A helical glutamate of the target, a GSKIP domain-containing protein from Ogataea, was held by the main chain of the starting nanobody's CDR3 loop. Structures and effects on binding were computational judgements of a modelled interface, not measurements.

Target sequence: MDQYYELQQVTREYDEGSFFSKIEVDKNELQIDLTTLECEHYIVKVCENGWYTNTSTQYFPTFESLANHISPRFQQQWLIRVNEKLHAI

Starting nanobody, numbered sequentially rather than by an antibody scheme: EVQLVESGGGLVQAGESLRLSCAASGSSIRDMVVGWYRQPPGKQREGVAAIYNEAFTNYAESVKGRFAISKANAKNTVYLQMNSLRPEDTAVYYCKVDLVYSSYWGQGTQVTVSS

Computed backbone of the complex, before any changes:
């Protein structure tokens, strides 16, 4: 897996400000520096076992599942967007 | 980036069934909304069905009760089971995956329903 590519794609997807206060990829550390809408700071990484943070012993299958776990405000925005996409057909 | 390949189209008679597959590669579709769209001859592309997971689905009124969408996360694949096919279901069928702002389309598979 190309860890930097995975981190970069996620950062680009969520870099609009409605899901996080800050999301930035650090190529040298191979991590995302993440600030949630709750103003909590996380270091996020990805490996073959999944996505994880500096504060978790749990791996998540997707970035979105990790984000839903750590940020109630992300979960709220995410559910709104999913519902919009489902009904846009 | 996500690459999508549709398959399972063909020529069938009215009343028969087909199952379309949308195989995804490049990224997991587990947390993406996946939709099936169709473009009948000479008409605009229209939505058919969408799925986030088995609890969150939606269908166009014209296909409710006849079509069923499902997602197999282990195979990174979405299916469209099409039952009781009618000539008006004739179209090129496309799958589309949506994340927040990114969207990816397949190349399409032809479904032709003769009477």

That glutamate, E13, formed hydrogen bonds with the backbone of binder V100, Y101 and S102. Binder CDR1 and CDR2 lay against a helical stretch bearing target W78, V82, K85 and L86, and CDR1 also reached target T62 and E64. Each variant was compared with the parent, the best design at that point. Substitutions always refer to the binder.

V100T, in CDR3, was predicted to be severely damaging. Valine had nestled among target E13, Y14, F19 and W78. Threonine gained a hydrogen bond to Y14 but kept nonpolar contact only with F19 and lost the backbone bond to target R81. A hydroxyl probably suited this largely aromatic pocket poorly.

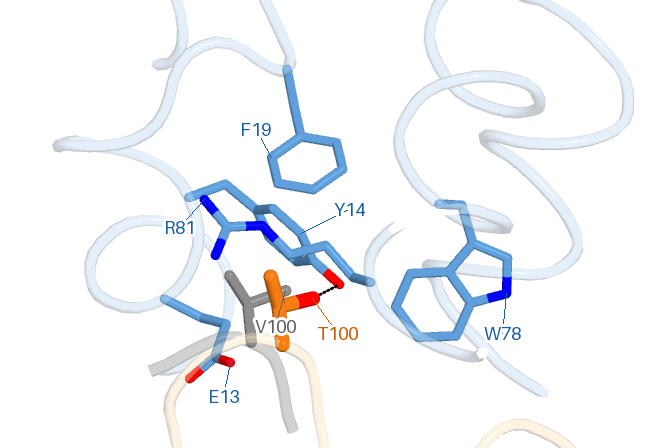
V100T near target E13, Y14, F19, W78 and R81, with the old side chain gray, the new one orange and target residues blue. These views use one predicted model apiece and draw its polar contacts as dashes; some don't hold up in repeat predictions, and the text doesn't count them.

V33E in CDR1, combined with Y52I in CDR2, ranked far worse. Binder V33 had touched target V82, K85 and L86, and binder Y52 had met target W78 and V82. The variant could not be placed reliably. Burying a charge or removing the ring could have been responsible, but their effects were not separable.

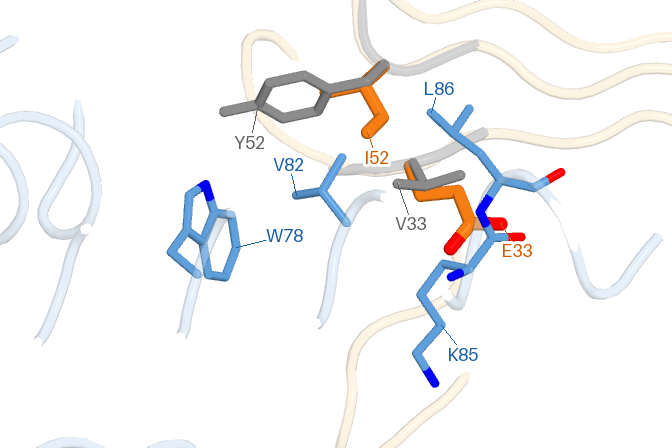
V33E and Y52I overlaid on the parent's pose, with target W78, V82, K85 and L86.

N58G, in CDR2, reduced predicted binding. Asparagine had hydrogen-bonded to the backbone of target L86 and rested against I89. Glycine only grazed them, suggesting that an anchor near the target's C-terminus had been removed.

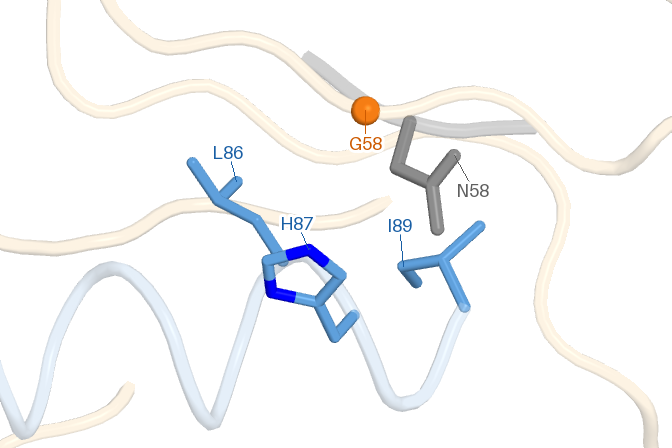
N58G beside target L86, H87 and I89.

V33Y ranked much worse and yielded no dependable binding mode. The space that valine occupied against target V82, K85 and L86 was probably too small for tyrosine.

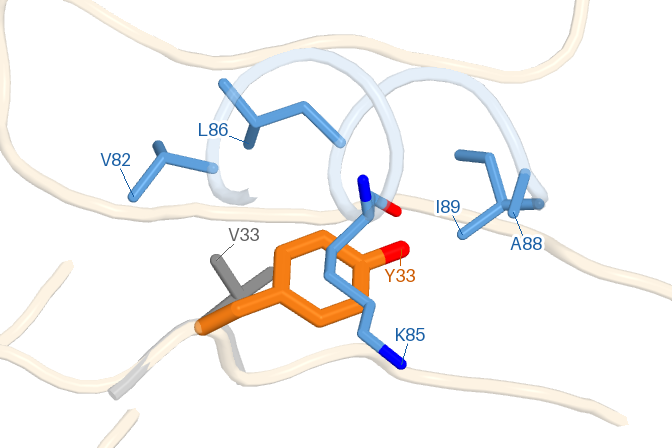
V33Y overlaid on the parent's pose, with target V82, K85, L86, A88 and I89.

With V100L, predicted binding was reduced. Leucine still reached target E13, Y14 and F19, but exchanged contact with W78 for R81 and lost the backbone bond to R81. Binder S102 also lost its side-chain bond to E13. Nonpolar character alone seemed insufficient, and leucine's different branching may have shifted the loop.

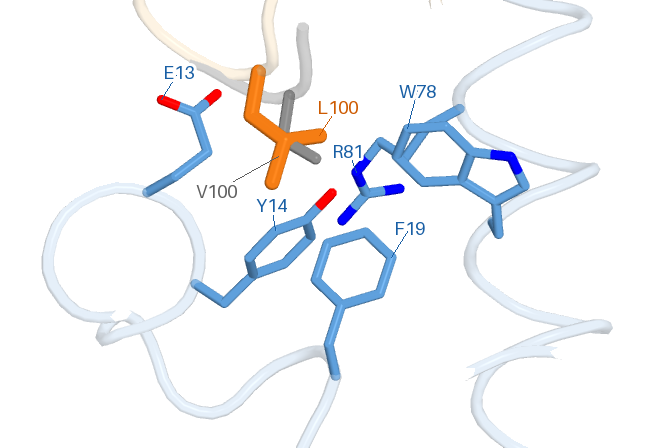
V100L among target E13, Y14, F19, W78 and R81.

L99T, in CDR3, was predicted to be highly damaging. Leucine had lain against target E13 and W78, whereas threonine made no consistent contact, and binder Y101 and S102 each lost a hydrogen bond to E13. Threonine was probably too short to brace the loop.

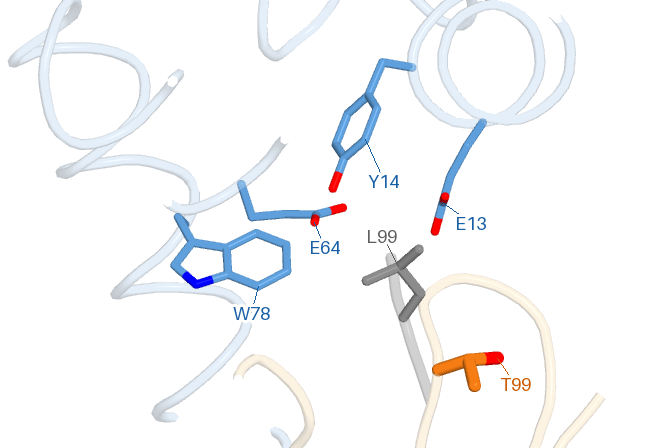
L99T near target E13, Y14, E64 and W78.

N58Y ranked far below the parent. The ring lay against target L86 and H87, but the hydrogen bond to the L86 backbone and the contact with I89 were gone. Added bulk apparently could not replace the amide.

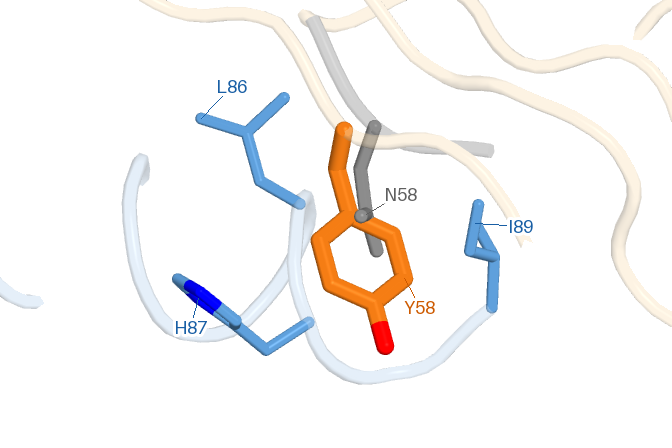
N58Y beside target L86, H87 and I89.

Y101R, in CDR3, improved predicted binding and became the parent. Arginine preserved tyrosine's backbone bond to target E13 and its contacts with E13 and E16, while adding a salt bridge to target D15 and a hydrogen bond to the backbone of target R12. A long cation plausibly complemented this acidic stretch, although binder V100 lost its backbone bond to target R81.

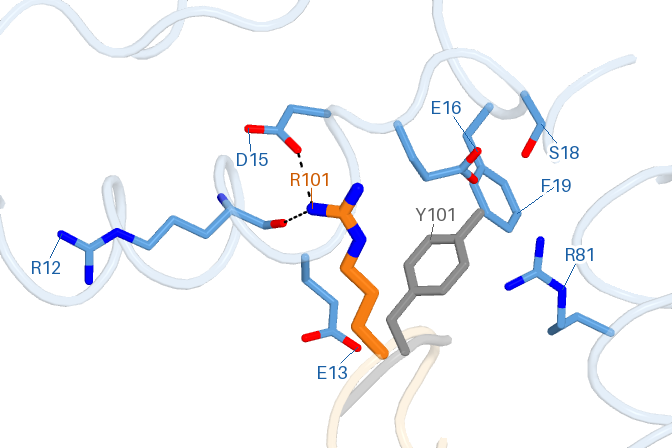
Y101R with target R12, E13, D15 and E16.

N58V was predicted to be strongly damaging. The nanobody adopted a different pose, with valine against target N83 and L86. Like glycine and tyrosine, valine lacked asparagine's bond to the L86 backbone, which may have helped to set the orientation.

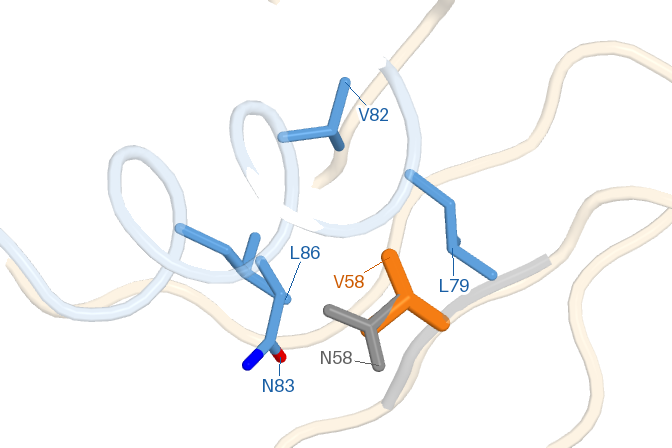
N58V with target L79, V82, N83 and L86, the parent overlaid on the new pose.

For V33F, predicted binding fell sharply. Phenylalanine touched target K85 and L86 but no longer V82, while binder A50 lost contact with L86 and binder N58 with I89. As with tyrosine, the ring was probably too large and may have wedged the surfaces apart.

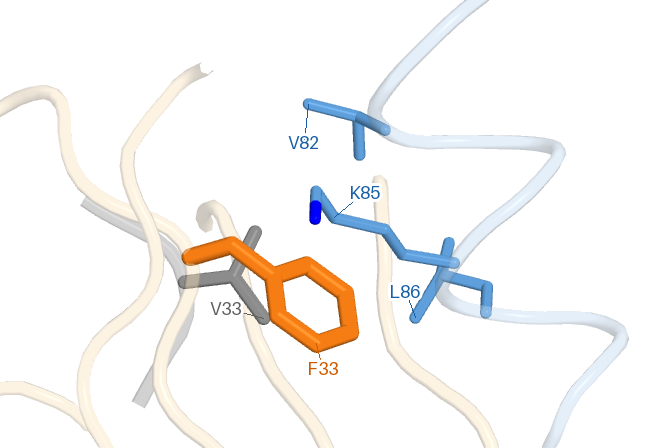
V33F against target V82, K85 and L86.

L99K ranked worse. Lysine touched target E13, as leucine did in this parent, and formed no salt bridge. The contacts did not explain the decline.

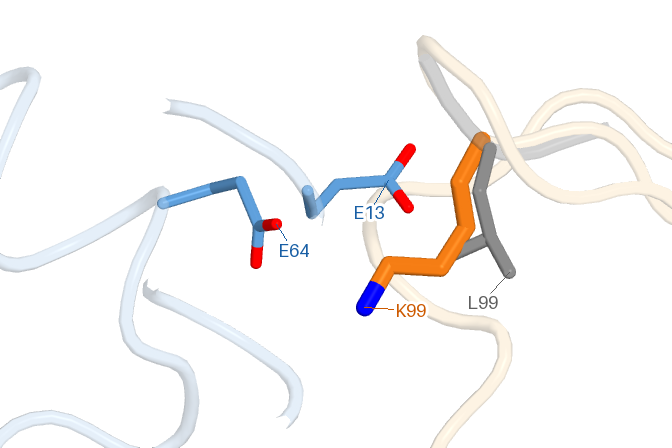
L99K near target E13 and E64.

Y52N greatly reduced predicted binding. Asparagine touched target V82 and L86 but gave up both the hydrogen bond and the ring contact with target W78, and binder V33 lost contact with L86. A small polar group probably covered this hydrophobic surface inadequately.

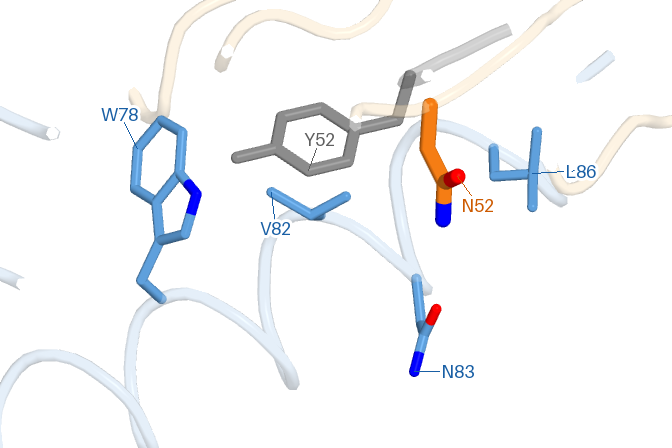
Y52N near target W78, V82, N83 and L86.

D31N, in CDR1, was predicted to be damaging. It removed a negative charge close to target E64 and kept the hydrogen bond to target T62, but packing against T62 was lost, as was the contact of binder R30 with target P61. Those losses may have outweighed any relief of repulsion.

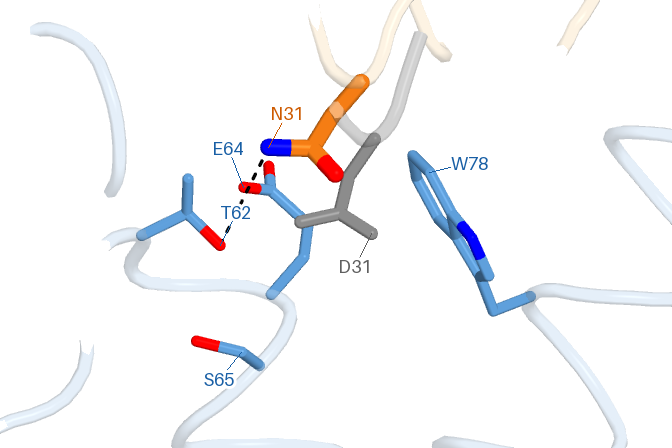
D31N beside target T62, E64, S65 and W78.

F56M in CDR2, together with L99R, was predicted to be advantageous, and both were carried forward. Methionine extended phenylalanine's contact with target L86 to L79 and V82. Arginine stayed against target E13 and added a salt bridge to E64, which lysine had not formed, perhaps for lack of reach. Neither substitution was tested alone, so the gain belonged to the pair.

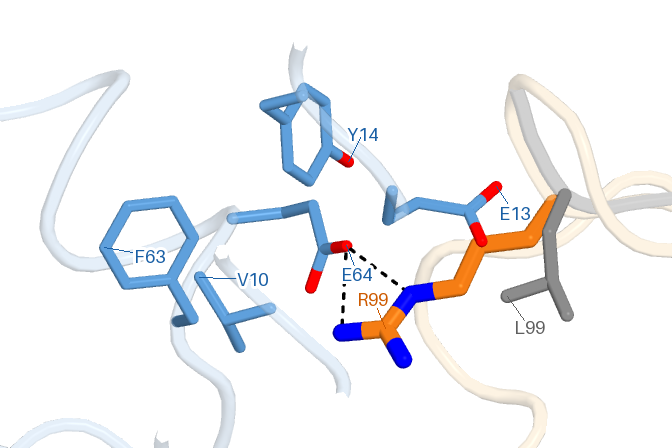
L99R with target V10, E13, Y14, F63 and E64.

The reversion R101Y ranked worse. Tyrosine kept the backbone bond to target E13 and gained a hydrogen bond to target R81, but the salt bridge to target D15 disappeared. This supported the inference that charge pairing favored arginine here.

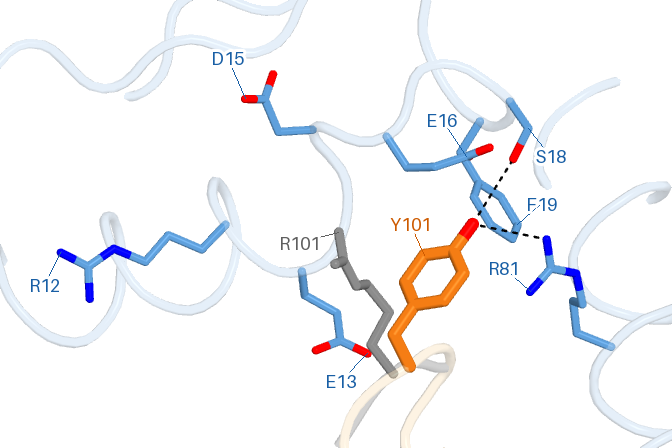
R101Y with target R12, E13, D15 and R81.

Y52F improved predicted binding, and this variant became the parent. Phenylalanine gave up the hydrogen bond to target W78 yet remained against W78 and V82, and binder V100 regained its backbone bond to target R81. Taken with Y52N, this suggested that the ring mattered and the hydroxyl was dispensable.

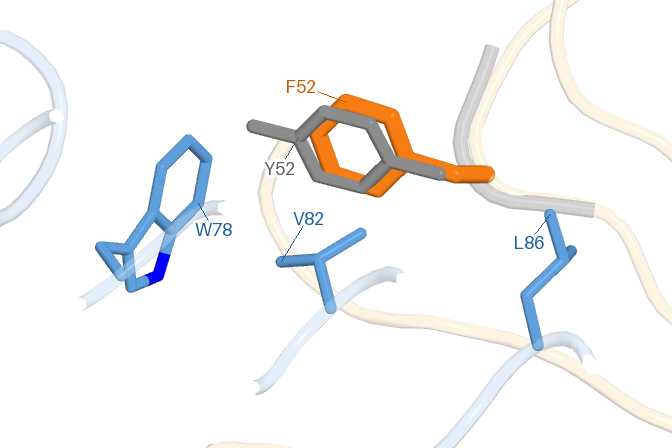
Y52F against target W78, V82 and L86.

S102T, in CDR3, was predicted to be tolerated, with essentially no change, and the parent was retained. Threonine reproduced serine's backbone and side-chain hydrogen bonds to target E13, so either small hydroxyl residue appeared adequate.

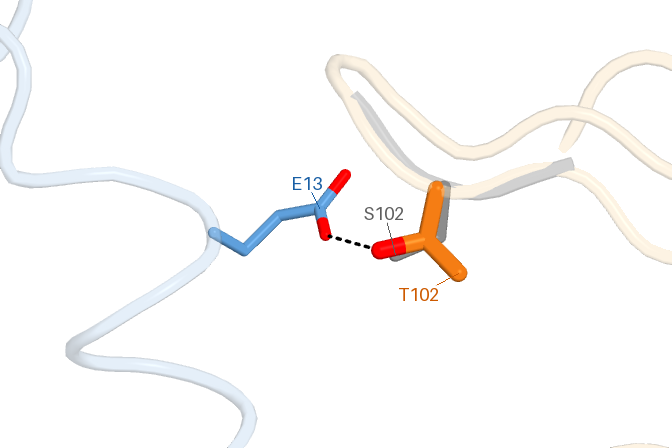
S102T beside target E13.

Y59L, in CDR2, left predicted binding about unchanged and was not adopted. Tyrosine had only brushed target I89 and leucine made no persistent contact, consistent with a peripheral position.

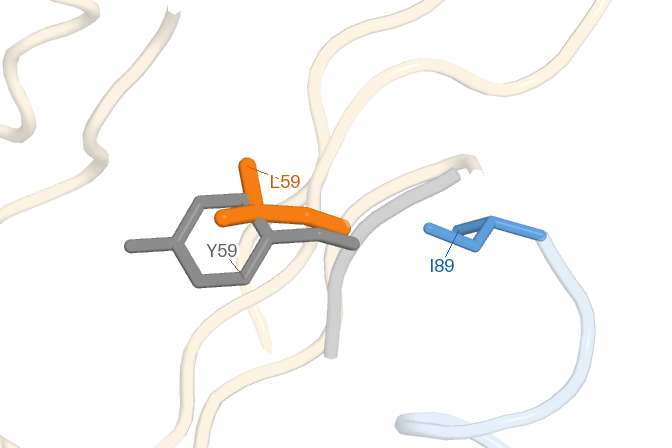
Y59L near target I89.

V100I ranked about level with the parent, which was kept. Isoleucine retained contact with target E13, Y14, F19 and R81 and added W78. It kept the backbone bonds to target E13 and K85 but lost the one to R81. Unlike threonine or leucine, it shared both valine's nonpolar character and its β-branching, which probably accounted for the tolerance.

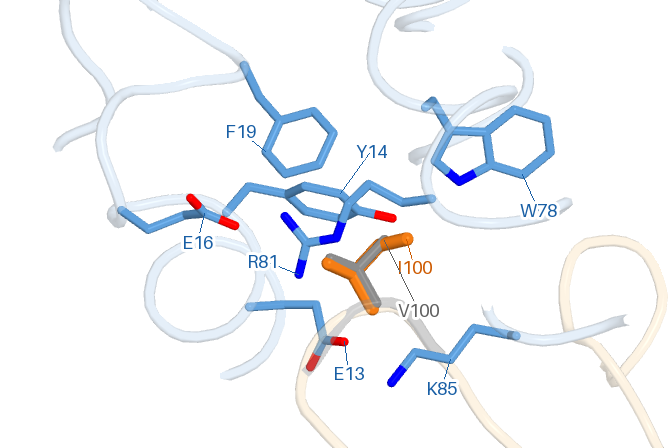
V100I among target E13, Y14, F19, W78, R81 and K85.

The best design overall carried Y52F, F56M, L99R and Y101R. It ranked far better than the starting nanobody, and its interface was predicted with confidence.

Final sequence: EVQLVESGGGLVQAGESLRLSCAASGSSIRDMVVGWYRQPPGKQREGVAAIFNEAMTNYAESVKGRFAISKANAKNTVYLQMNSLRPEDTAVYYCKVDRVRSSYWGQGTQVTVSS

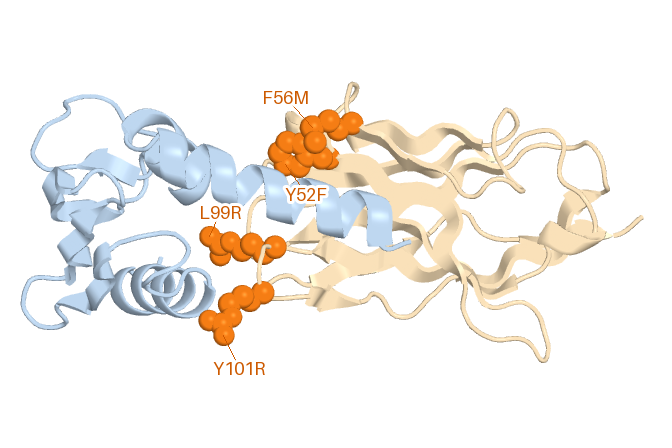
The final complex, with the target pale blue, the binder pale orange and side chains that differ from the start as orange spheres.

Around target E13, the predictions favored a CDR3 that hydrogen-bonded through its backbone and presented a nonpolar, β-branched residue, valine or isoleucine, at binder position 100 toward target Y14 and F19. Serine or threonine served at binder 102. Arginine was preferred at binder 101, opposite target D15. Arginine at binder 99 reached target E64, although its predicted benefit was seen only together with methionine at binder 56.

Along the target helix bearing W78, V82 and L86, the predictions favored a compact valine at binder 33, an aromatic ring at 52, preferably phenylalanine, and asparagine at 58 to bond with the target backbone. Aspartate was preferred to asparagine at binder 31 despite the nearby acid. They disfavored rings at binder 33, a small polar residue at 52, loss of the amide at 58, threonine or lysine at 99, and threonine or leucine at 100.